# Nanobody design against the Dolichocephalovirinae pre-tape measure chaperone protein

Target sequence: MSTVLDDLFATNTTAEEDGVWVDVTATLKLKVRAYSAKVVGDLRDKLTKPYQMLLRQNLKIPDEQNEDIALKVIAGGVLADWKGLTAKNQDGVEVDVPFTAETAYDYLKRLPKLANFIVGVATDSTFFKDEELREDGAKN

Starting nanobody, numbered sequentially along the chain: DVQLVESGGGLVQPGGSLRLSCAASESNLSKLTIAWYRQGPGEQRELVAVIFTGGSTFYADSVKGRFTISRDNAKNMVYLLMSNLRPEDTAVYYCNRPNRGPWGQGTQVTVSS

Co-folded model of the target and the binder:
Amino acid sequence: MSTVLDDLFATNTTAEEDGVWVDVTATLKLKVRAYSAKVVGDLRDKLTKPYQMLLRQNLKIPDEQNEDIALKVIAGGVLADWKGLTAKNQDGVEVDVPFTAETAYDYLKRLPKLANFIVGVATDSTFFKDEELREDGAKN
Amino acid sequence: DVQLVESGGGLVQPGGSLRLSCAASESNLSKLTIAWYRQGPGEQRELVAVIFTGGSTFYADSVKGRFTISRDNAKNMVYLLMSNLRPEDTAVYYCNRPNRGPWGQGTQVTVSS
Repeated sequence: MSTVLDDLFATNTTAEEDGVWVDVTATLKLKVRAYSAKVVGDLRDKLTKPYQMLLRQNLKIPDEQNEDIALKVIAGGVLADWKGLTAKNQDGVEVDVPFTAETAYDYLKRLPKLANFIVGVATDSTFFKDEELREDGAKN
Repeated sequence: DVQLVESGGGLVQPGGSLRLSCAASESNLSKLTIAWYRQGPGEQRELVAVIFTGGSTFYADSVKGRFTISRDNAKNMVYLLMSNLRPEDTAVYYCNRPNRGPWGQGTQVTVSS
């Protein structure tokens, strides 16, 4: 039996931290965490730490390094998983592409519209509240 | 949670520039991640740019190279400098904390010849 507090806080926090599945195509789905998730923030802090002295001098992170940080944060933090990504092997047979942060980074680097889509989901609270409200509402 | 107010919109010709401002009355913006979003006529709201507390930034592909998000700690402001504006940049622009809070009223940007 859940309390009002459990319904409001545990469910919203779980969706944000674990991620929600979103459709890219009929078969390809991505699991996307909120940009506010702890794992995302921790990774961003780790990756920006080498530039602390620059930032304290009111200098910006150079564009190339800023882009690299952004892609690594998406690949290693914002994306939690995917389903239905396939590629052809040497024999022309479709095989699943397993999710790894390294593989995700490679796709994101050459596919900027994919990065836009993922960050758009990660920064839009309705993706994380609608799932919880829909589930709670169905049990009414 | 945090009340944010957008300003600085207006009518501008293609190729022009505008600077939007994001202000908070009771919170120190330097300690917050702030994002700009926009919503064009009949469109869904989309992310434009983010400035993180650590100083790194993210830009949507459609605005990269033309827009700059920045922070002025002395004035407790976040800005969006928009350059080389195009008609497709016409939208209501909002600032907000990612995944947080209600949306403000926004500020209208209209790019028209």

All structures and binding outcomes here are computational predictions, untested by experiment.

## Candidate 1: S56A, F58E, P98H

Together, S56A, F58E and P98H were predicted to weaken binding severely. In the parent sequence, CDR2's Ser56 only grazed the target, its neighbor Phe58 lay against target Val119, and CDR3's Pro98 rested on target Thr123. The candidate had no reliable docking position. A charged glutamate suits a valine surface poorly, but the blame could not be assigned to one replacement.

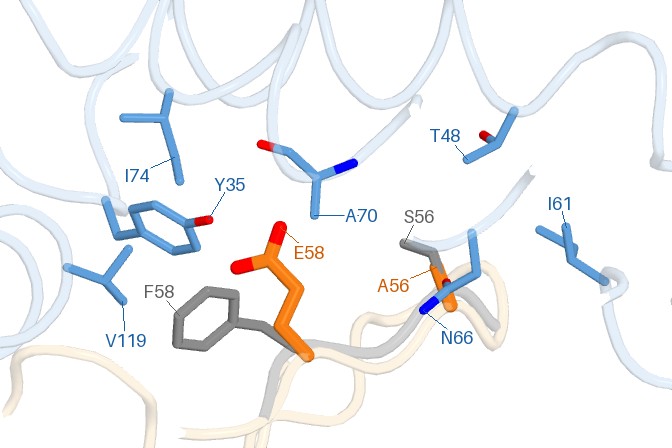
F58E and S56A overlaid on the parent pose near target Asn66, Ile74 and Val119, with old side chains gray, new ones orange and target residues blue. Only one of the repeated predictions is pictured each time, with dashes for its possible hydrogen bonds; the discussion ignores those that don't recur across predictions.

## Candidate 2: F52H, P98G, R100L

F52H, P98G and R100L gave a far poorer predicted binder, with no credible pose. Phe52 in CDR2 had packed against target Tyr35 and Arg44, while Arg100 in CDR3 had formed a salt bridge with target Glu16. Histidine is smaller and more polar than phenylalanine, glycine loosens a loop, and leucine has no charge, so each could have contributed.

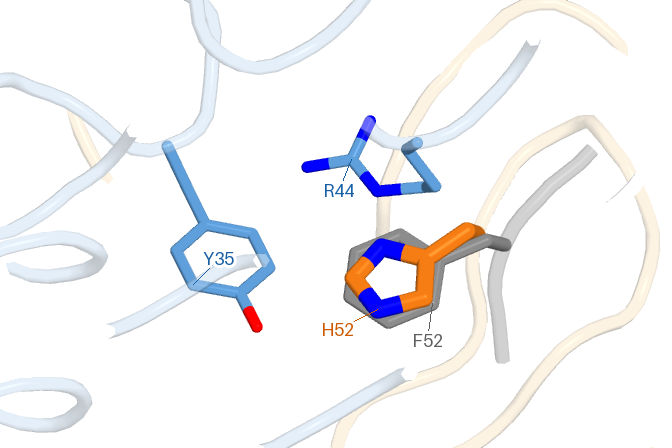
F52H with target Tyr35 and Arg44.

## Candidate 3: F52I

F52I alone was predicted to be strongly deleterious, and the complex no longer modelled convincingly. Isoleucine kept the position hydrophobic, so the failure suggested that shape mattered. A flat aromatic ring can lie against target Tyr35 and Arg44 in a way that a branched side chain probably cannot.

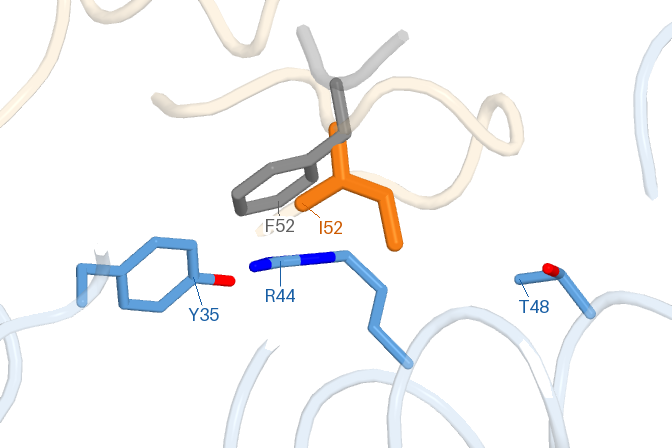
F52I with target Tyr35, Arg44 and Thr48.

## Candidate 4: F52I, P98Y, N99S

Predicted binding was much weaker with F52I, P98Y and N99S, again without a dependable pose. In the parent, CDR3's Asn99 had hydrogen-bonded to the target backbone at Tyr35, Ser36 and Ala122, while Pro98 packed on target Thr123. Since F52I was damaging by itself, this result said little about either CDR3 replacement.

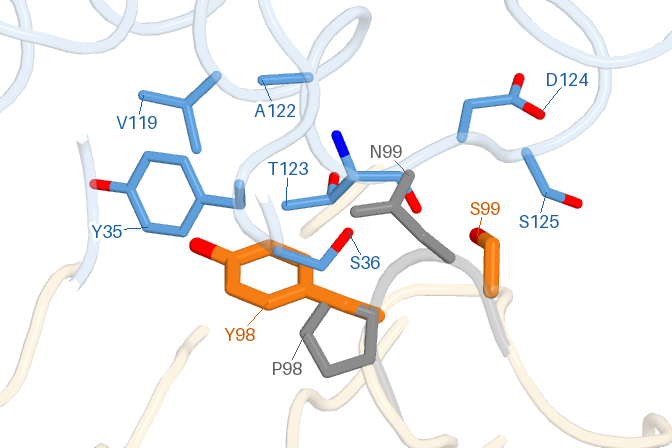
N99S and P98Y overlaid on the parent pose near target Tyr35, Ser36, Ala122 and Thr123.

## Candidate 5: F52L, G54P, Y59D

The combination of F52L, G54P and Y59D was predicted to weaken binding greatly, leaving the docking unresolved. Within CDR2, Gly54 had only brushed target Leu55, and Tyr59 had done the same with target Asn116. Losing the Phe52 ring was a plausible cause, although proline could also have distorted the loop.

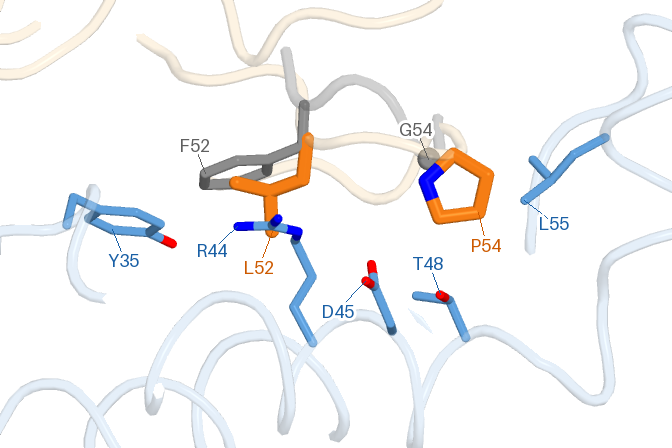
F52L and G54P near target Tyr35, Arg44 and Leu55.

## Candidate 6: F52L, F58M, N99T

With F52L, F58M and N99T, the nanobody was a much poorer predicted binder and had no trustworthy pose. The replacements removed the rings facing target Tyr35, Arg44 and Val119, along with the amide that had bonded to the target backbone. Their individual costs could not be separated.

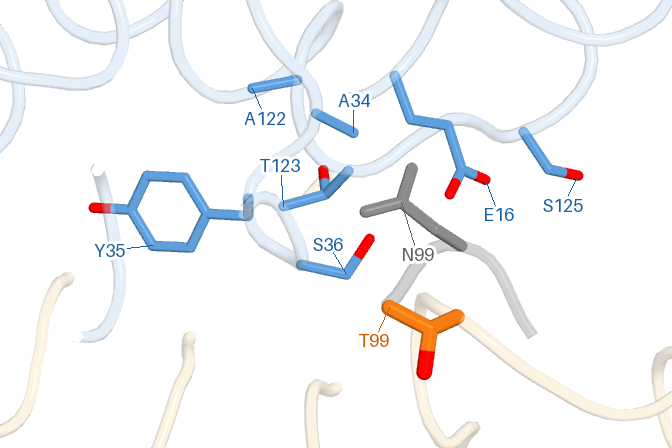
N99T overlaid on the parent pose near target Tyr35, Ser36, Ala122 and Thr123.

## Candidate 7: S56P, F58M, R100M

S56P, F58M and R100M were predicted to be highly deleterious. Phe52 was intact this time, yet no clear binding mode emerged. Proline constrained CDR2 at a lightly contacting position, while the methionines took away the ring on target Val119 and the charge paired with target Glu16.

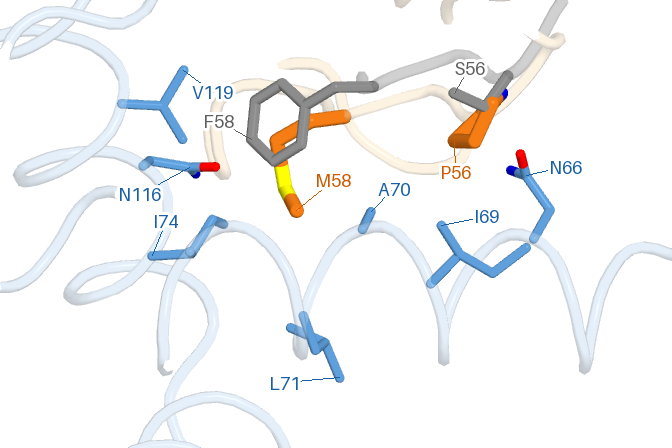
F58M and S56P near target Asn66, Ile74 and Val119.

## Candidate 8: N99S

N99S was predicted to strengthen binding, and this candidate became the parent sequence. Serine gave up the asparagine's hydrogen bonds to the target backbone and its contact with Thr123, settling against target Ser125 instead. Meanwhile, the binder's Thr33 and Pro98 gained packing on target Tyr35. A small adjustment in fit may have outweighed the lost hydrogen bonds.

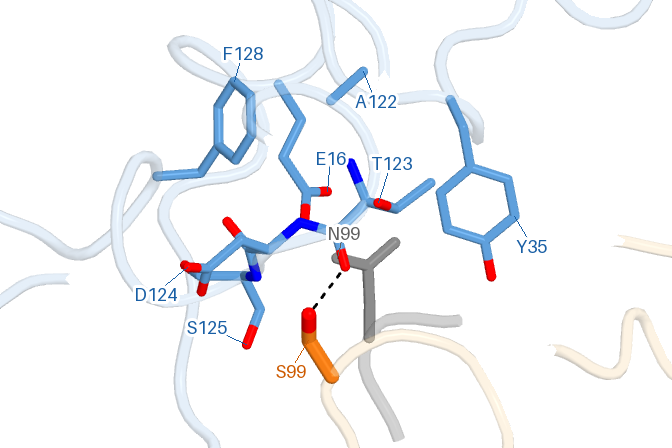
N99S with target Tyr35, Ala122, Thr123 and Ser125.

## Candidate 9: T33S, T53R, G101I

Predicted binding was far weaker after T33S, T53R and G101I, and the nanobody shifted on the target. In CDR1, Thr33 had packed on target Tyr35, which serine, lacking the methyl group, only skimmed. Arg53 in CDR2 found no stable partner, and Ile101 in CDR3 made just a faint contact with target Phe9. Reduced packing or a stiffer CDR3 might have caused the shift.

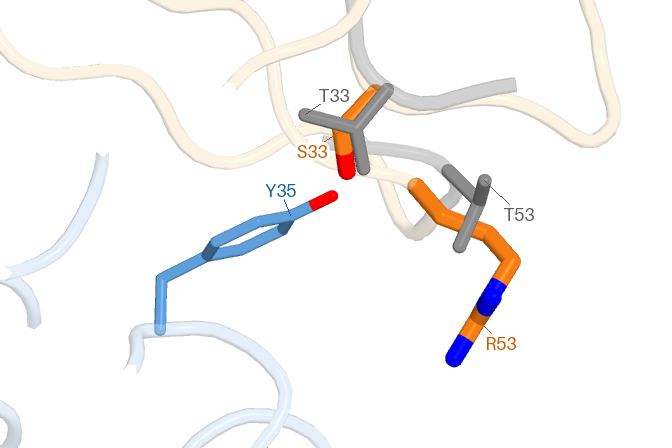
T33S and T53R with target Tyr35.

## Candidate 10: P98F

On its own, P98F was predicted to weaken binding sharply, with no convincing pose remaining. The binder's Pro98 had fitted against target Tyr35 and Thr123. Because the earlier histidine, glycine and tyrosine variants also failed, albeit alongside other replacements, proline's compact ring and fixed backbone probably both mattered.

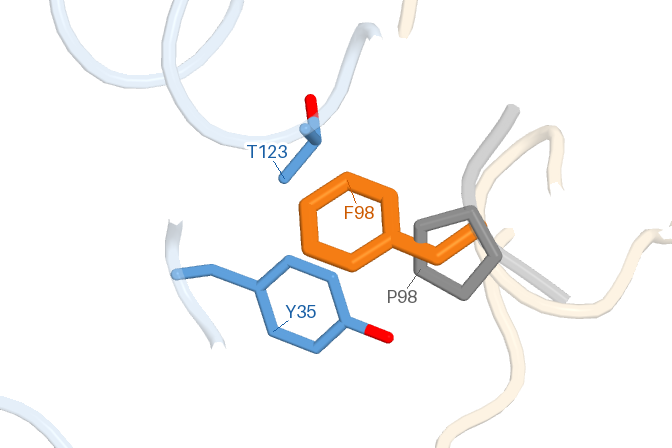
P98F overlaid on the parent pose near target Tyr35 and Thr123.

## Candidate 11: F58M

F58M alone yielded a far poorer predicted binder whose placement was uncertain. Methionine is hydrophobic and fairly large, but it is also flexible. The helical target surface around Val119 apparently needed the broad, rigid face of the binder's Phe58.

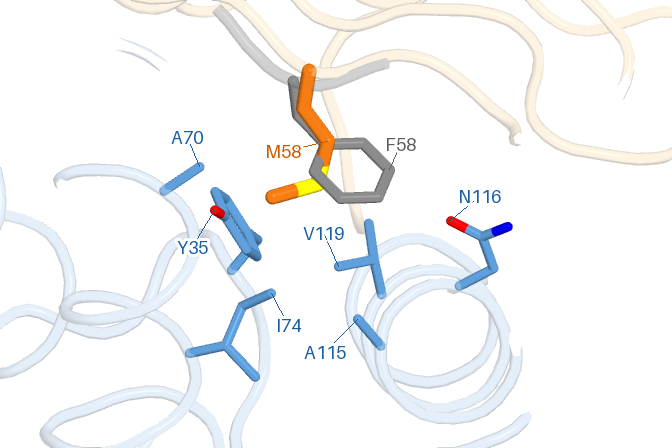
F58M near target Ile74, Ala115, Asn116 and Val119.

## Candidate 12: L29I, T53R, S56N

L29I, T53R and S56N were predicted to be beneficial, and all were carried forward. Arg53 formed a salt bridge with target Asp45, where threonine had made no lasting contact. Asn56 reached farther than serine, turning glancing contacts into packing on target Arg44, Thr48 and Ile69. Position 29 in CDR1 had no steady target contact before or after. The CDR2 pair offered the likeliest explanation, although neither was tested alone.

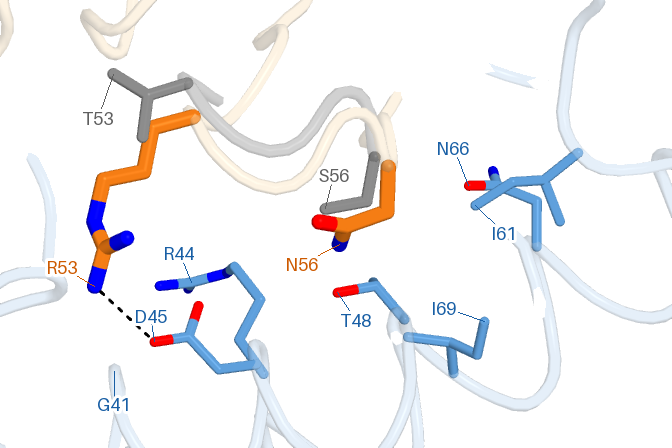
S56N and T53R with target Arg44, Asp45, Thr48 and Ile69.

## Candidate 13: L32I, G54S, S99N

Predicted binding became much weaker with L32I, G54S and S99N, and the pose moved. Asn99 left target Ser125 to pack on Phe127 and bond to its backbone. Ser54 lost glycine's light contacts, while Ile32 in CDR1 only grazed target Thr126. Binder Leu47 came off target Val119, Asn56 came off Thr48, and Pro98 lost its backbone hydrogen bond to Tyr35. The new contacts apparently could not repay those losses.

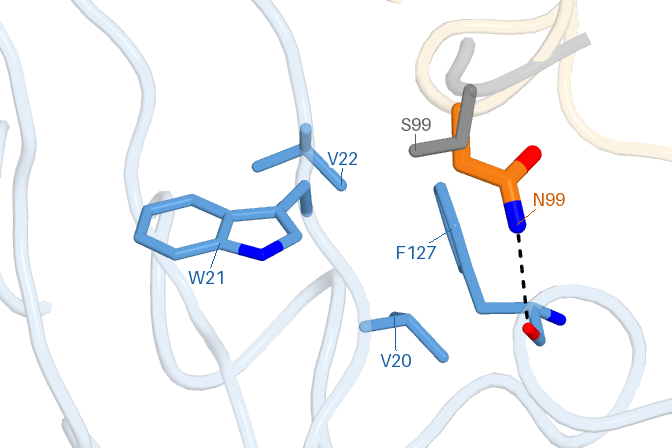
S99N near target Trp21 and Phe127, with the parent binder overlaid on the new pose.

## Candidate 14: G54S, R97S, S99N

G54S, R97S and S99N made a better predicted binder, which became the parent sequence. Ser54 packed on target Arg44, and Asn56 gained hydrogen bonds to target Arg44 and Asn66, though it left Thr48. The Arg53 salt bridge to target Asp45 also disappeared. Asn99 kept the serine's contact with target Ser125.

Position 97 in CDR3 had no steady target contact with either side chain. Since G54S and S99N also appeared in candidate 13, the difference lay in adding R97S, omitting L32I, or both. The contacts did not reveal which.

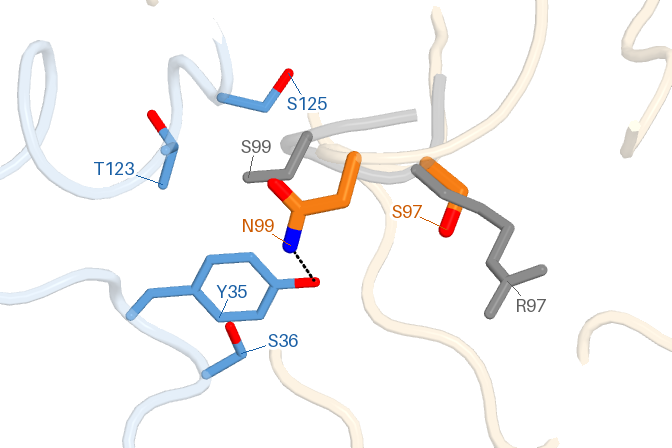
S99N and R97S near target Tyr35, Thr123 and Ser125.

## Candidate 15: F58A

F58A was predicted to be severely deleterious, and no reliable pose survived. In this parent, Phe58 covered target Ile74, Ala115, Asn116 and Val119. Alanine's methyl group could hardly span that patch, reinforcing the methionine result.

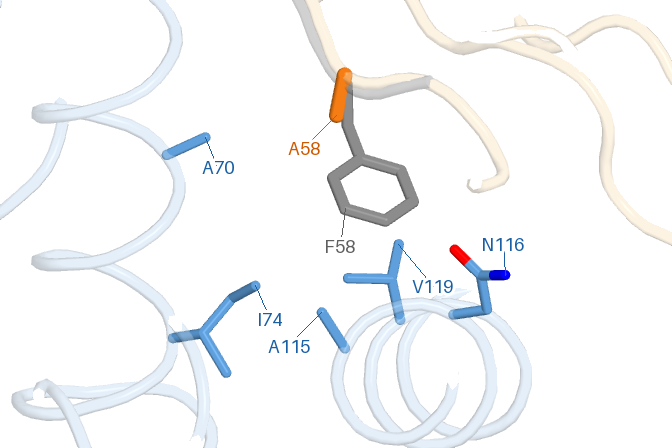
F58A overlaid on the parent pose near target Ile74, Ala115, Asn116 and Val119.

## What the predictions favor for this target

Candidate 14 was the best overall, with a confidently modelled interface and far stronger predicted binding than the start. It carried L29I, T53R, G54S, S56N and R97S, with position 99 back at asparagine.

Final sequence: DVQLVESGGGLVQPGGSLRLSCAASESNISKLTIAWYRQGPGEQRELVAVIFRSGNTFYADSVKGRFTISRDNAKNMVYLLMSNLRPEDTAVYYCNSPNRGPWGQGTQVTVSS

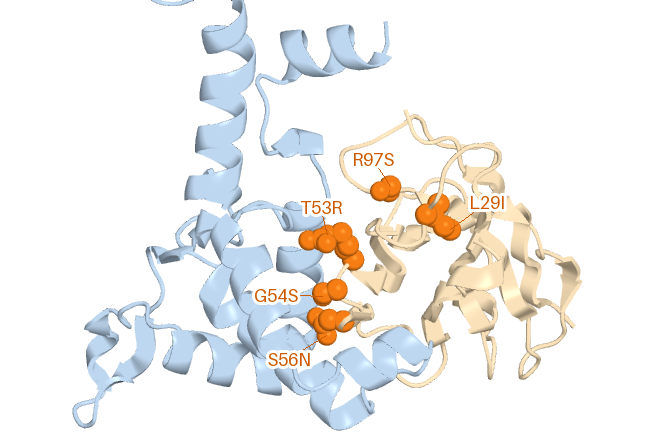
The final complex, with the target pale blue, the binder pale orange and side chains that differ from the start as orange spheres.

The predictions favor three binder anchors: aromatic Phe52 against target Tyr35 and Arg44, aromatic Phe58 on the Val119 patch, and compact Pro98 against Tyr35 and Thr123. Binder Thr33 and framework Leu47 added packing on target Tyr35 and Val119, respectively.

Around these anchors, the models favor modest polar side chains: Ser54 and Asn56 toward target Arg44, Asn56 and Thr57 bonding to Asn66, and serine or asparagine at 99 beside Ser125, depending on context. Framework Asp61 contacted target Pro112 and Asn116, and Lys64 paired with target Glu67, though neither was varied. The salt bridge from Arg53 appeared dispensable.

The predictions argue against swapping either phenylalanine for an aliphatic residue, putting bulk at 98, or accepting new peripheral contacts that pull the binder away from target Tyr35 and Val119.